Mutational analysis of a minibinder against LptE

The target is LptE, an LPS-assembly lipoprotein from Candidatus Pelagibacterales.

Target sequence: MKKFLLIFAFILTSCGYQPIYVNKSLNTLEFAKINIDGDREINRKIINSLSFKENEFNDTLNNLLIKSSYEIQETSKNSKGQVQSYRSIITVKLIINNNRETILNKNFLKDFSYANKDNKFELVQYQNDIKNNLINKIIEDIVLFINLQ

Starting binder sequence: SRLRRRRRLRRRRLRRQLRQLARMRRRVMRMMRRRIRMKARAGASPEVIEELKRRMRAVQEFFRQRMREIRAELQ

A model of the two together, with the target as the first chain:
Amino acid sequence: MKKFLLIFAFILTSCGYQPIYVNKSLNTLEFAKINIDGDREINRKIINSLSFKENEFNDTLNNLLIKSSYEIQETSKNSKGQVQSYRSIITVKLIINNNRETILNKNFLKDFSYANKDNKFELVQYQNDIKNNLINKIIEDIVLFINLQ
Amino acid sequence: SRLRRRRRLRRRRLRRQLRQLARMRRRVMRMMRRRIRMKARAGASPEVIEELKRRMRAVQEFFRQRMREIRAELQ
Repeated sequence: MKKFLLIFAFILTSCGYQPIYVNKSLNTLEFAKINIDGDREINRKIINSLSFKENEFNDTLNNLLIKSSYEIQETSKNSKGQVQSYRSIITVKLIINNNRETILNKNFLKDFSYANKDNKFELVQYQNDIKNNLINKIIEDIVLFINLQ
Repeated sequence: SRLRRRRRLRRRRLRRQLRQLARMRRRVMRMMRRRIRMKARAGASPEVIEELKRRMRAVQEFFRQRMREIRAELQ
């Protein structure tokens, strides 16, 4: 029996950028405390889609902080000062820490540029659809980050 | 009634979540398969490749489990 093979395999997977939290399965990401800041819809969708769970009574668990933002920029105007194009931007920062140190601090950013629409109602609906698409892409990136380290 | 309307809206939301999860699963699995293929072509050891494959199966099971939970809420 070679105990060093098990230890060596574990060390190799934690070398580089593999903090302790990565040796847990994705199926259960449980935290002592989950704190959120920023966009309420983005934070709720991330927590729900990834099944993040809070258990304040288990003090061996890490803490999670999710910081999100949503911005729409006017990216061009015509000679009359009318907006011709926009850029929707979502950022999400994940911070995982324990009582002593930050284990993970990772930023995710997705954006999409698009033309204005003559119908204001149609524009708002399009922007909502874009926001939802960008949130889903952020969630996909989080899944990949956690599992392909 | 108000209760019937609330049940219809909840079921519509749950079905939308299932569709979104199915799309996410397809994209994530495709990206993971691509990453594994690229690592193999770059000469990654069989041990690294098998670990990535284990992680890919765990991710697939995560999506399946989440979808089962939502389907149970639709019952």

The site comprises two helical stretches of the target, Asn48 to Leu50 and Asn136 to Asn147, together with Leu26, Ser51, Leu148 and Gln149. The 75-residue binder engages it with two helices. All structures, and all gains, losses and neutral effects, are calculated estimates rather than measurements. Each candidate mutates the baseline, the best binder so far, and is compared with it.

The first candidate combines Val28Ile and Val59Phe. Val28 rests against target Glu140, and Val59 against target Val143 and Asn147. The pair is predicted to destabilize the complex strongly, and no reliable binding arrangement emerges. Both replacements are larger, so crowding is plausible.

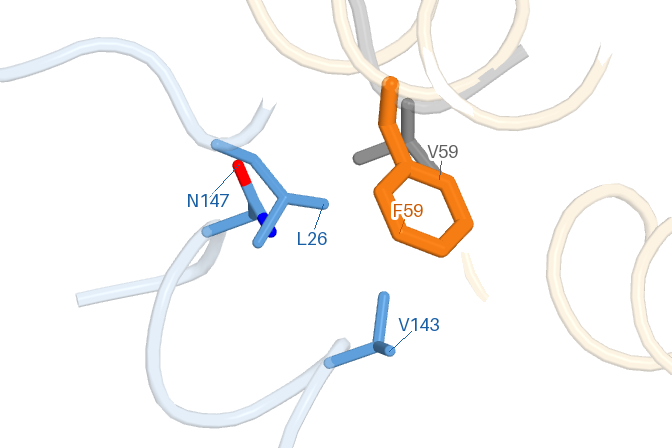
Val59Phe on the baseline pose with target Leu26, Val143 and Asn147 (old side chain gray, new orange, target blue). Throughout, dashed lines are the polar contacts of just the one model drawn; the description keeps to bonds found in a majority of the models.

Arg35Lys alters a residue touching target Leu148, while Glu61Arg alters one without a lasting contact. These mutations are predicted to be tolerated, and the baseline stands. Lys35 still meets Leu148, probably through its hydrocarbon stem, and Arg61 stays unengaged.

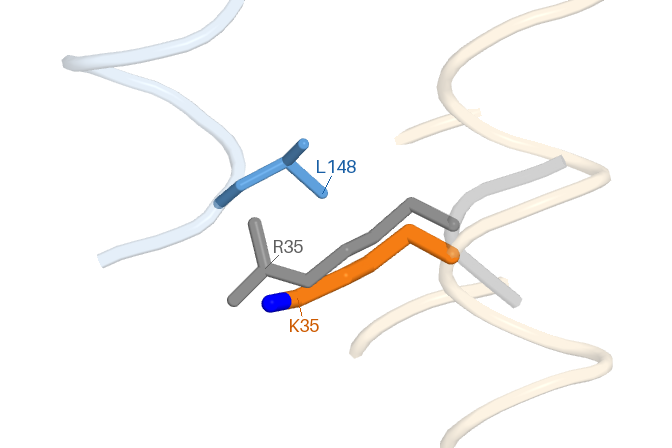
Arg35Lys with target Leu148.

Next come Met24Arg and Ala58Gly. Met24 lies against target Asn136, Ile139 and Glu140, whereas Ala58 grazes target Asn27. The predicted effect is damaging. Arg24 forms a salt bridge with Glu140 but approaches the like-charged target Lys110, and Gly58 brushes target Leu26. The binder shifts: its Phe62 and Arg66 gain contacts, but its Arg27 and Val28 lose Glu140. The new salt bridge apparently fails to repay the lost packing.

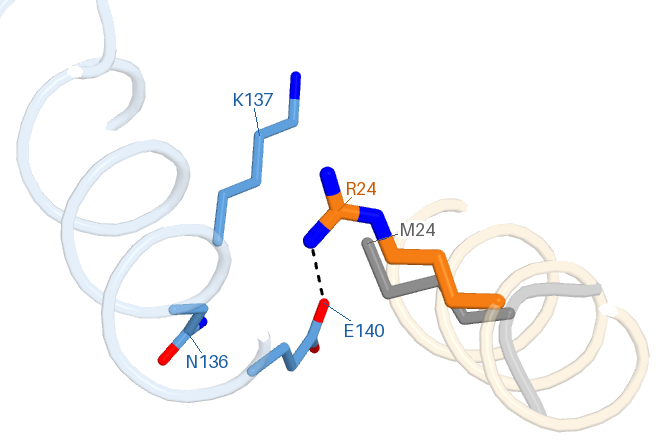
Met24Arg in the new pose with target Asn136, Lys137 and Glu140.

Arg35Tyr is paired with Arg55Asp, changing the contact with target Leu148 and a hydrogen bond to the backbone of target Asn147. Severe destabilization is predicted, with no dependable pose. Aspartate is short and cannot normally donate a hydrogen bond, which may explain the loss.

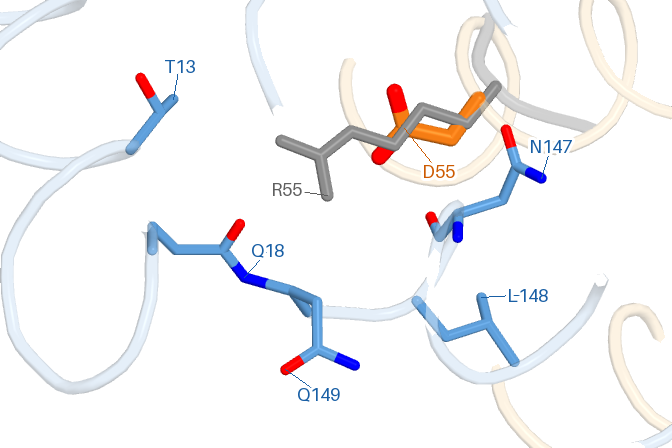
Arg55Asp on the baseline pose with target Asn147, Leu148 and Gln149.

Arg26Gln affects a residue with no steady partner, and Phe62Trp enlarges a ring touching target Leu26, Asn27 and Leu50. This candidate is predicted to destabilize the complex. Gln26 remains uninvolved, while Trp62 keeps both leucines and trades Asn27 for target Ser49. The larger ring may fit less well, although the contacts reveal no clear defect.

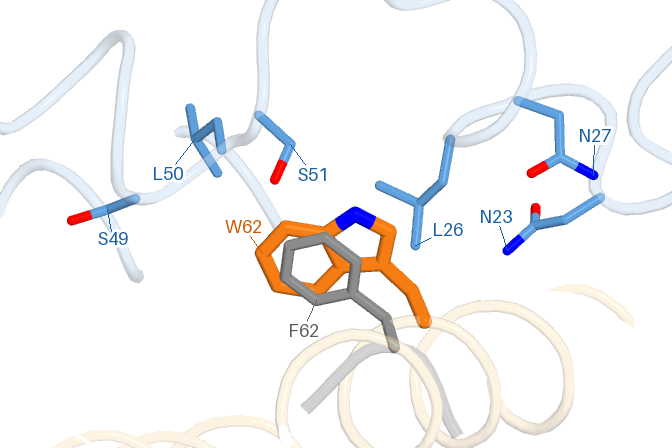
Phe62Trp with target Leu26, Asn27, Ser49 and Leu50.

Leu52Asn and Val59Ala follow. Leu52 only skims target Leu148, and Val59 sits on target Val143 and Asn147. The combination is predicted to be highly damaging and leaves the binder's placement uncertain. Both mutations remove nonpolar surface, possibly loosening the interface or the binder's own fold.

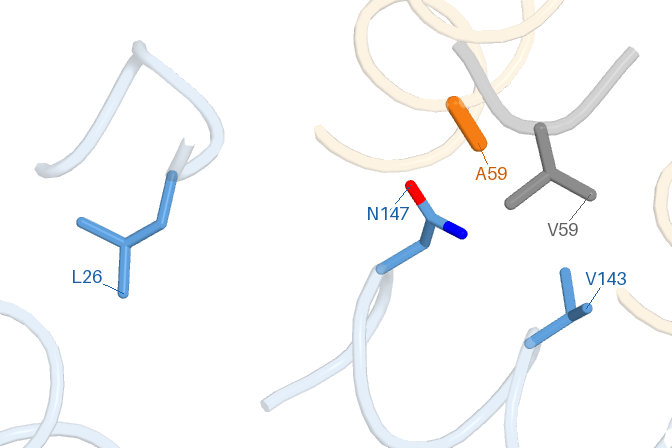
Val59Ala with target Leu26, Val143 and Asn147.

Val28Lys changes the valine beside target Glu140, and Phe62Leu replaces the ring on target Leu26, Asn27 and Leu50. A large loss of stability is predicted, without a credible pose. Lysine could in principle pair with Glu140, but its long, charged side chain may suit this spot poorly. The leucine may also contribute.

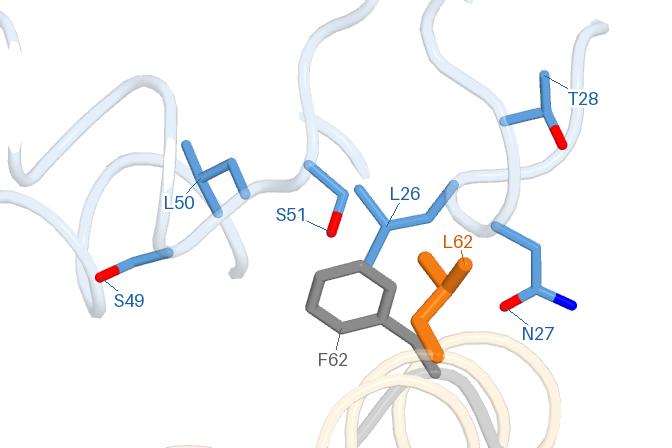
Phe62Leu on the baseline pose with target Leu26, Asn27 and Leu50.

Phe62Trp returns with Arg66Ser, altering that same ring and the arginine that hydrogen-bonds to the backbone of target Asn48. Together they are predicted to be very damaging, and the binder finds no settled position. Tryptophan did less harm alongside Arg26Gln, suggesting that serine is too short to preserve a useful bond.

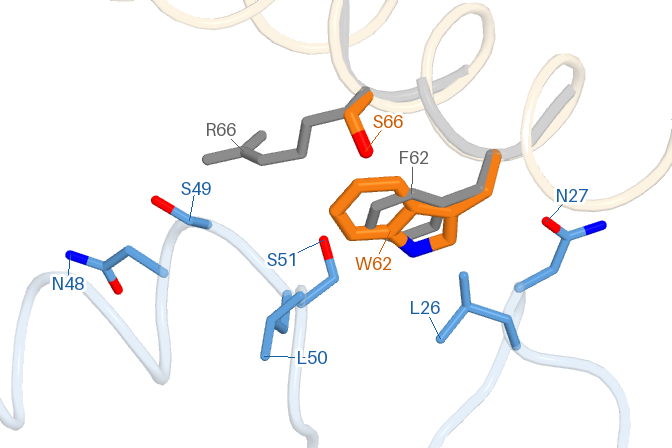
Phe62Trp and Arg66Ser on the baseline pose with target Leu26, Asn48 and Leu50.

Another candidate joins Met24Arg, at the contact with target Asn136, Ile139 and Glu140, to Arg35Lys, at target Leu148. It is predicted to destabilize the complex greatly and yields no trustworthy arrangement. Since Lys35 was tolerated earlier, suspicion falls on the charge introduced at position 24.

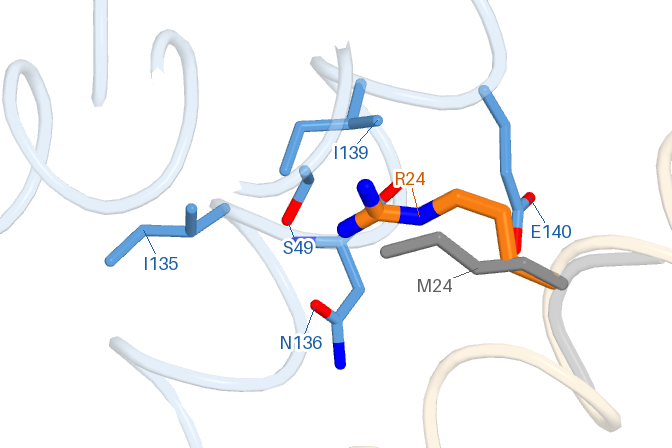
Met24Arg on the baseline pose with target Asn136, Ile139 and Glu140.

Met24Asn and Phe62Leu shrink the residues covering target Ile139 and Leu50, respectively. The prediction is again one of severe damage, with the pose unresolved. Short, polar asparagine probably cannot reproduce methionine's packing, though the two effects cannot be separated.

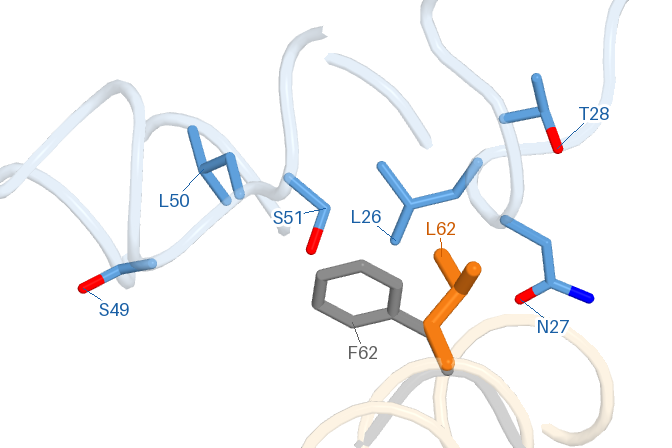
Phe62Leu on the baseline pose with target Leu26, Ser49 and Leu50.

The same two contacts are changed by Met24Ala and Phe62Arg. Strong destabilization is predicted, and no convincing complex forms in the model. Alanine offers little reach and arginine brings charge toward the target's leucines, so nonpolar packing may suffer on both helices.

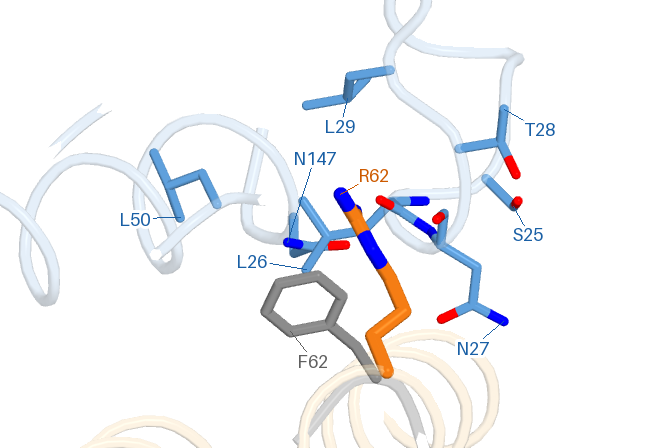
Phe62Arg on the baseline pose with target Leu26, Leu29, Leu50 and Asn147.

Arg27His replaces the salt-bridge partner of target Glu140, and Met32Phe replaces a residue lying on target Leu148. The pair is predicted to be heavily damaging, with no well-defined placement. Histidine is shorter and mostly neutral, so the salt bridge is probably lost, and a rigid ring may fit less readily than methionine.

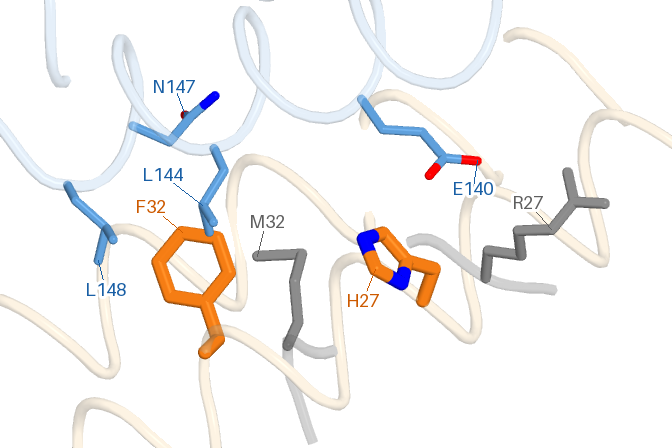
Arg27His and Met32Phe with target Glu140, Leu144, Asn147 and Leu148.

Ala58Gly is now combined with Arg66Lys. Ala58 has only a glancing contact with target Asn27, and Arg66 bonds to the backbone of target Asn48. This candidate is predicted to stabilize the complex strongly and becomes the baseline. Gly58 makes no lasting contact. Lys66 retains the Asn48 bond, packs against target Ser49 and hydrogen-bonds to target Ser51. Its compact amine may suit this polar stretch better than arginine's broad tip, although glycine could share the credit.

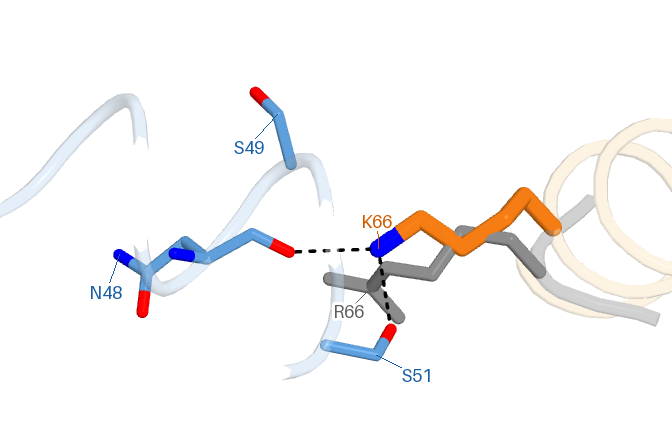
Arg66Lys with target Asn48, Ser49 and Ser51.

Glu51Leu changes a binder residue without a steady contact, and Phe62Tyr adds a hydroxyl to the ring, which now touches target Leu50 and Ser51. The mutations are predicted to be severely damaging. Leu51 stays unengaged, while Tyr62 keeps Leu50 and bonds to the backbone of target Ser49. These contacts do not explain so large a loss.

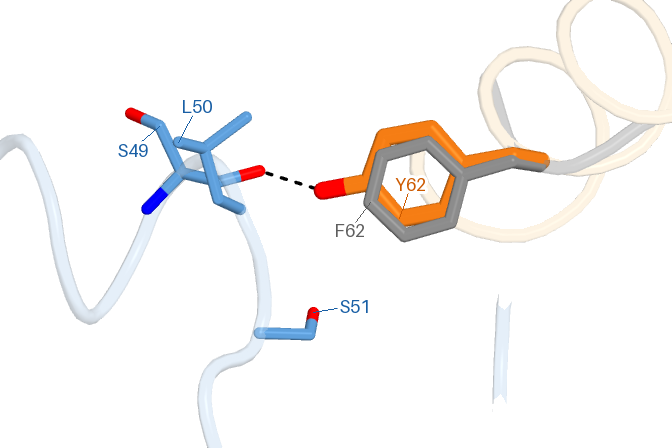
Phe62Tyr in the new pose with target Ser49, Leu50 and Ser51.

Arg55Gln and Lys66His replace the residues that bond to target Asn147 and to target Asn48 and Ser51, respectively. A steep drop in stability is predicted, and the pose becomes indeterminate. Both replacements can donate hydrogen bonds, but they may lack the necessary reach or charge.

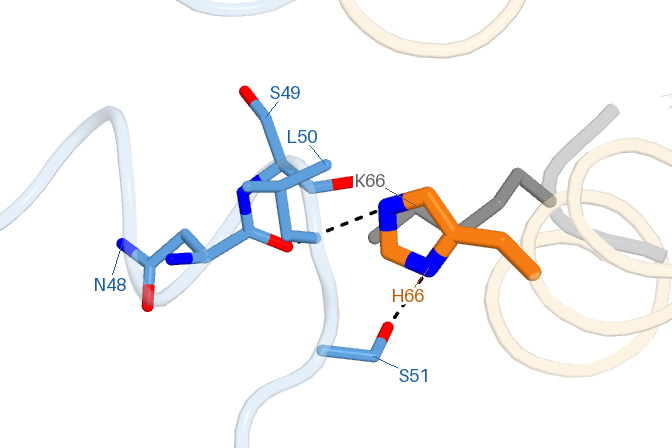
Lys66His with target Asn48, Ser49, Leu50 and Ser51.

Met31Lys and Arg35Phe alter the residues resting on target Leu144 and Leu148, respectively. They are predicted to be advantageous, and both join Gly58 and Lys66 in the baseline. Each keeps its leucine partner. Phenylalanine plausibly covers Leu148 better, while lysine can pack through its stem and may complement the nearby target Glu140 and Asp141, although no salt bridge appears.

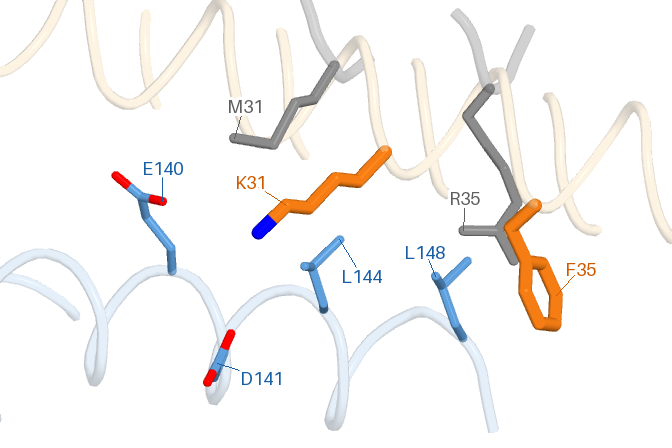
Met31Lys and Arg35Phe with target Glu140, Asp141, Leu144 and Leu148.

Lys31Tyr changes the residue on target Leu144, and Phe62Leu the ring currently on target Leu26 and Leu50. The pair is predicted to be tolerated, leaving the baseline unchanged. The pose shifts, and Tyr31 touches both Leu144 and Leu148, while Leu62 retains only Leu50 and binder Arg27 loses its packing against target Glu140. Gains and losses may cancel. Leucine is thus acceptable here, so its earlier poor showings may reflect the accompanying mutations or the older baseline.

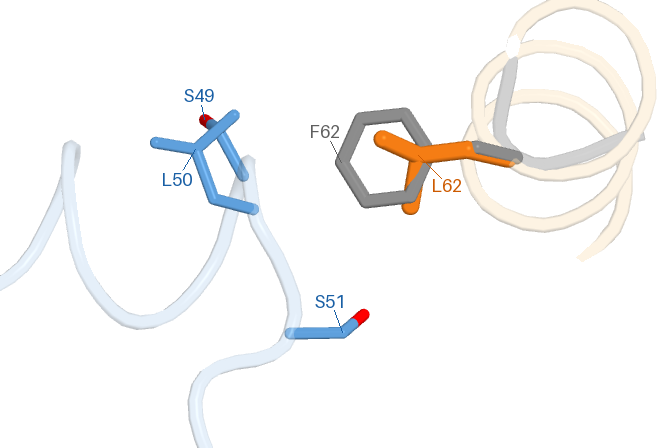
Phe62Leu in the new pose with target Ser49, Leu50 and Ser51.

Arg55Leu replaces the hydrogen-bond donor to the backbone of target Asn147, and Arg57Gln changes a residue with no stable contact. The complex is predicted to be greatly destabilized. The binder moves, Leu55 merely brushes target Tyr21 and Asn147, and Gln57 remains unengaged. Loss of the hydrogen bond is the likely cause, consistent with the other replacements of Arg55.

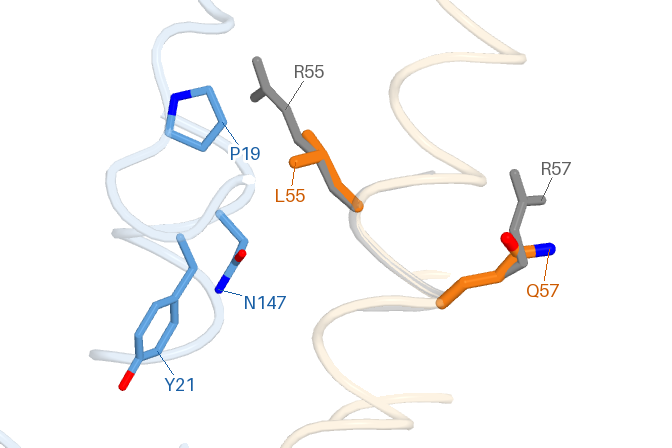
Arg55Leu and Arg57Gln in the new pose with target Pro19, Tyr21 and Asn147.

Phe35Ile and Phe62Arg remove the rings on target Leu148 and on target Leu26 and Leu50. This is predicted to be damaging. Ile35 keeps Leu148, but in a shifted pose Arg62 touches target Leu29 and bonds to target Asn147. Binder Met32 and Leu52 gain contacts with target Leu144 and Leu148, respectively, while binder Lys66 loses its bond to target Ser51. The new contacts apparently do not compensate for those given up.

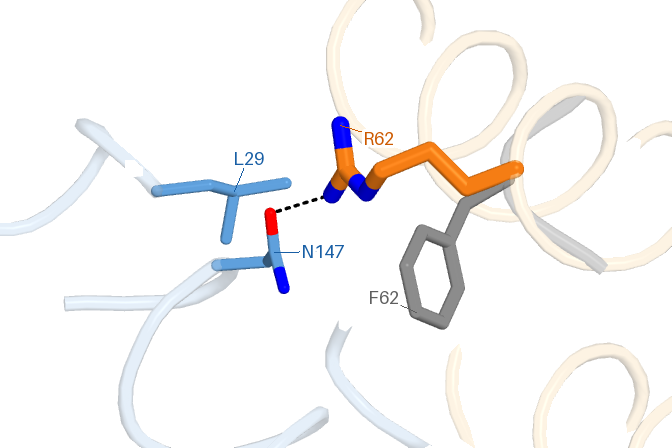
Phe62Arg in the new pose with target Leu29 and Asn147.

The best design overall carries Met31Lys, Arg35Phe, Ala58Gly and Arg66Lys. It is predicted to form a far more stable complex than the starting binder, with a confidently modelled interface.

Final binder sequence: SRLRRRRRLRRRRLRRQLRQLARMRRRVMRKMRRFIRMKARAGASPEVIEELKRRMRGVQEFFRQKMREIRAELQ

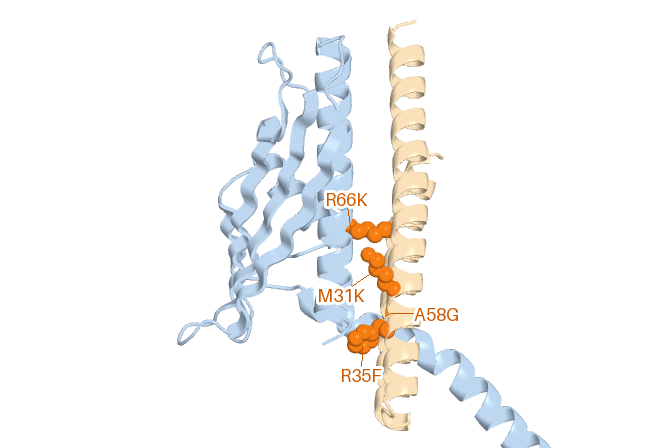
The final complex, with the target pale blue, the binder pale orange and the mutated side chains as orange spheres.

On the binder's first helix, the predictions favor flexible, nonpolar Met24 over target Ile139, with positively charged Arg27 and compact Val28 at target Glu140. Position 31 accepts methionine, lysine or tyrosine against target Leu144, while Met32 and Phe35 supply nonpolar cover for target Leu148. On the second helix, they favor long, basic hydrogen-bond donors, with Arg55 at target Asn147 and Lys66 at target Asn48 and Ser51. Between these, Val59 sits on target Val143, and phenylalanine, or in one setting leucine, occupies position 62 against target Leu50.

The predictions argue against charged or short residues at binder position 24, resizing the valines, shortening the side chains at 27, 55 or 66, and placing tryptophan, tyrosine or arginine at 62. Because every mutation was tested in a pair, these preferences remain inferences.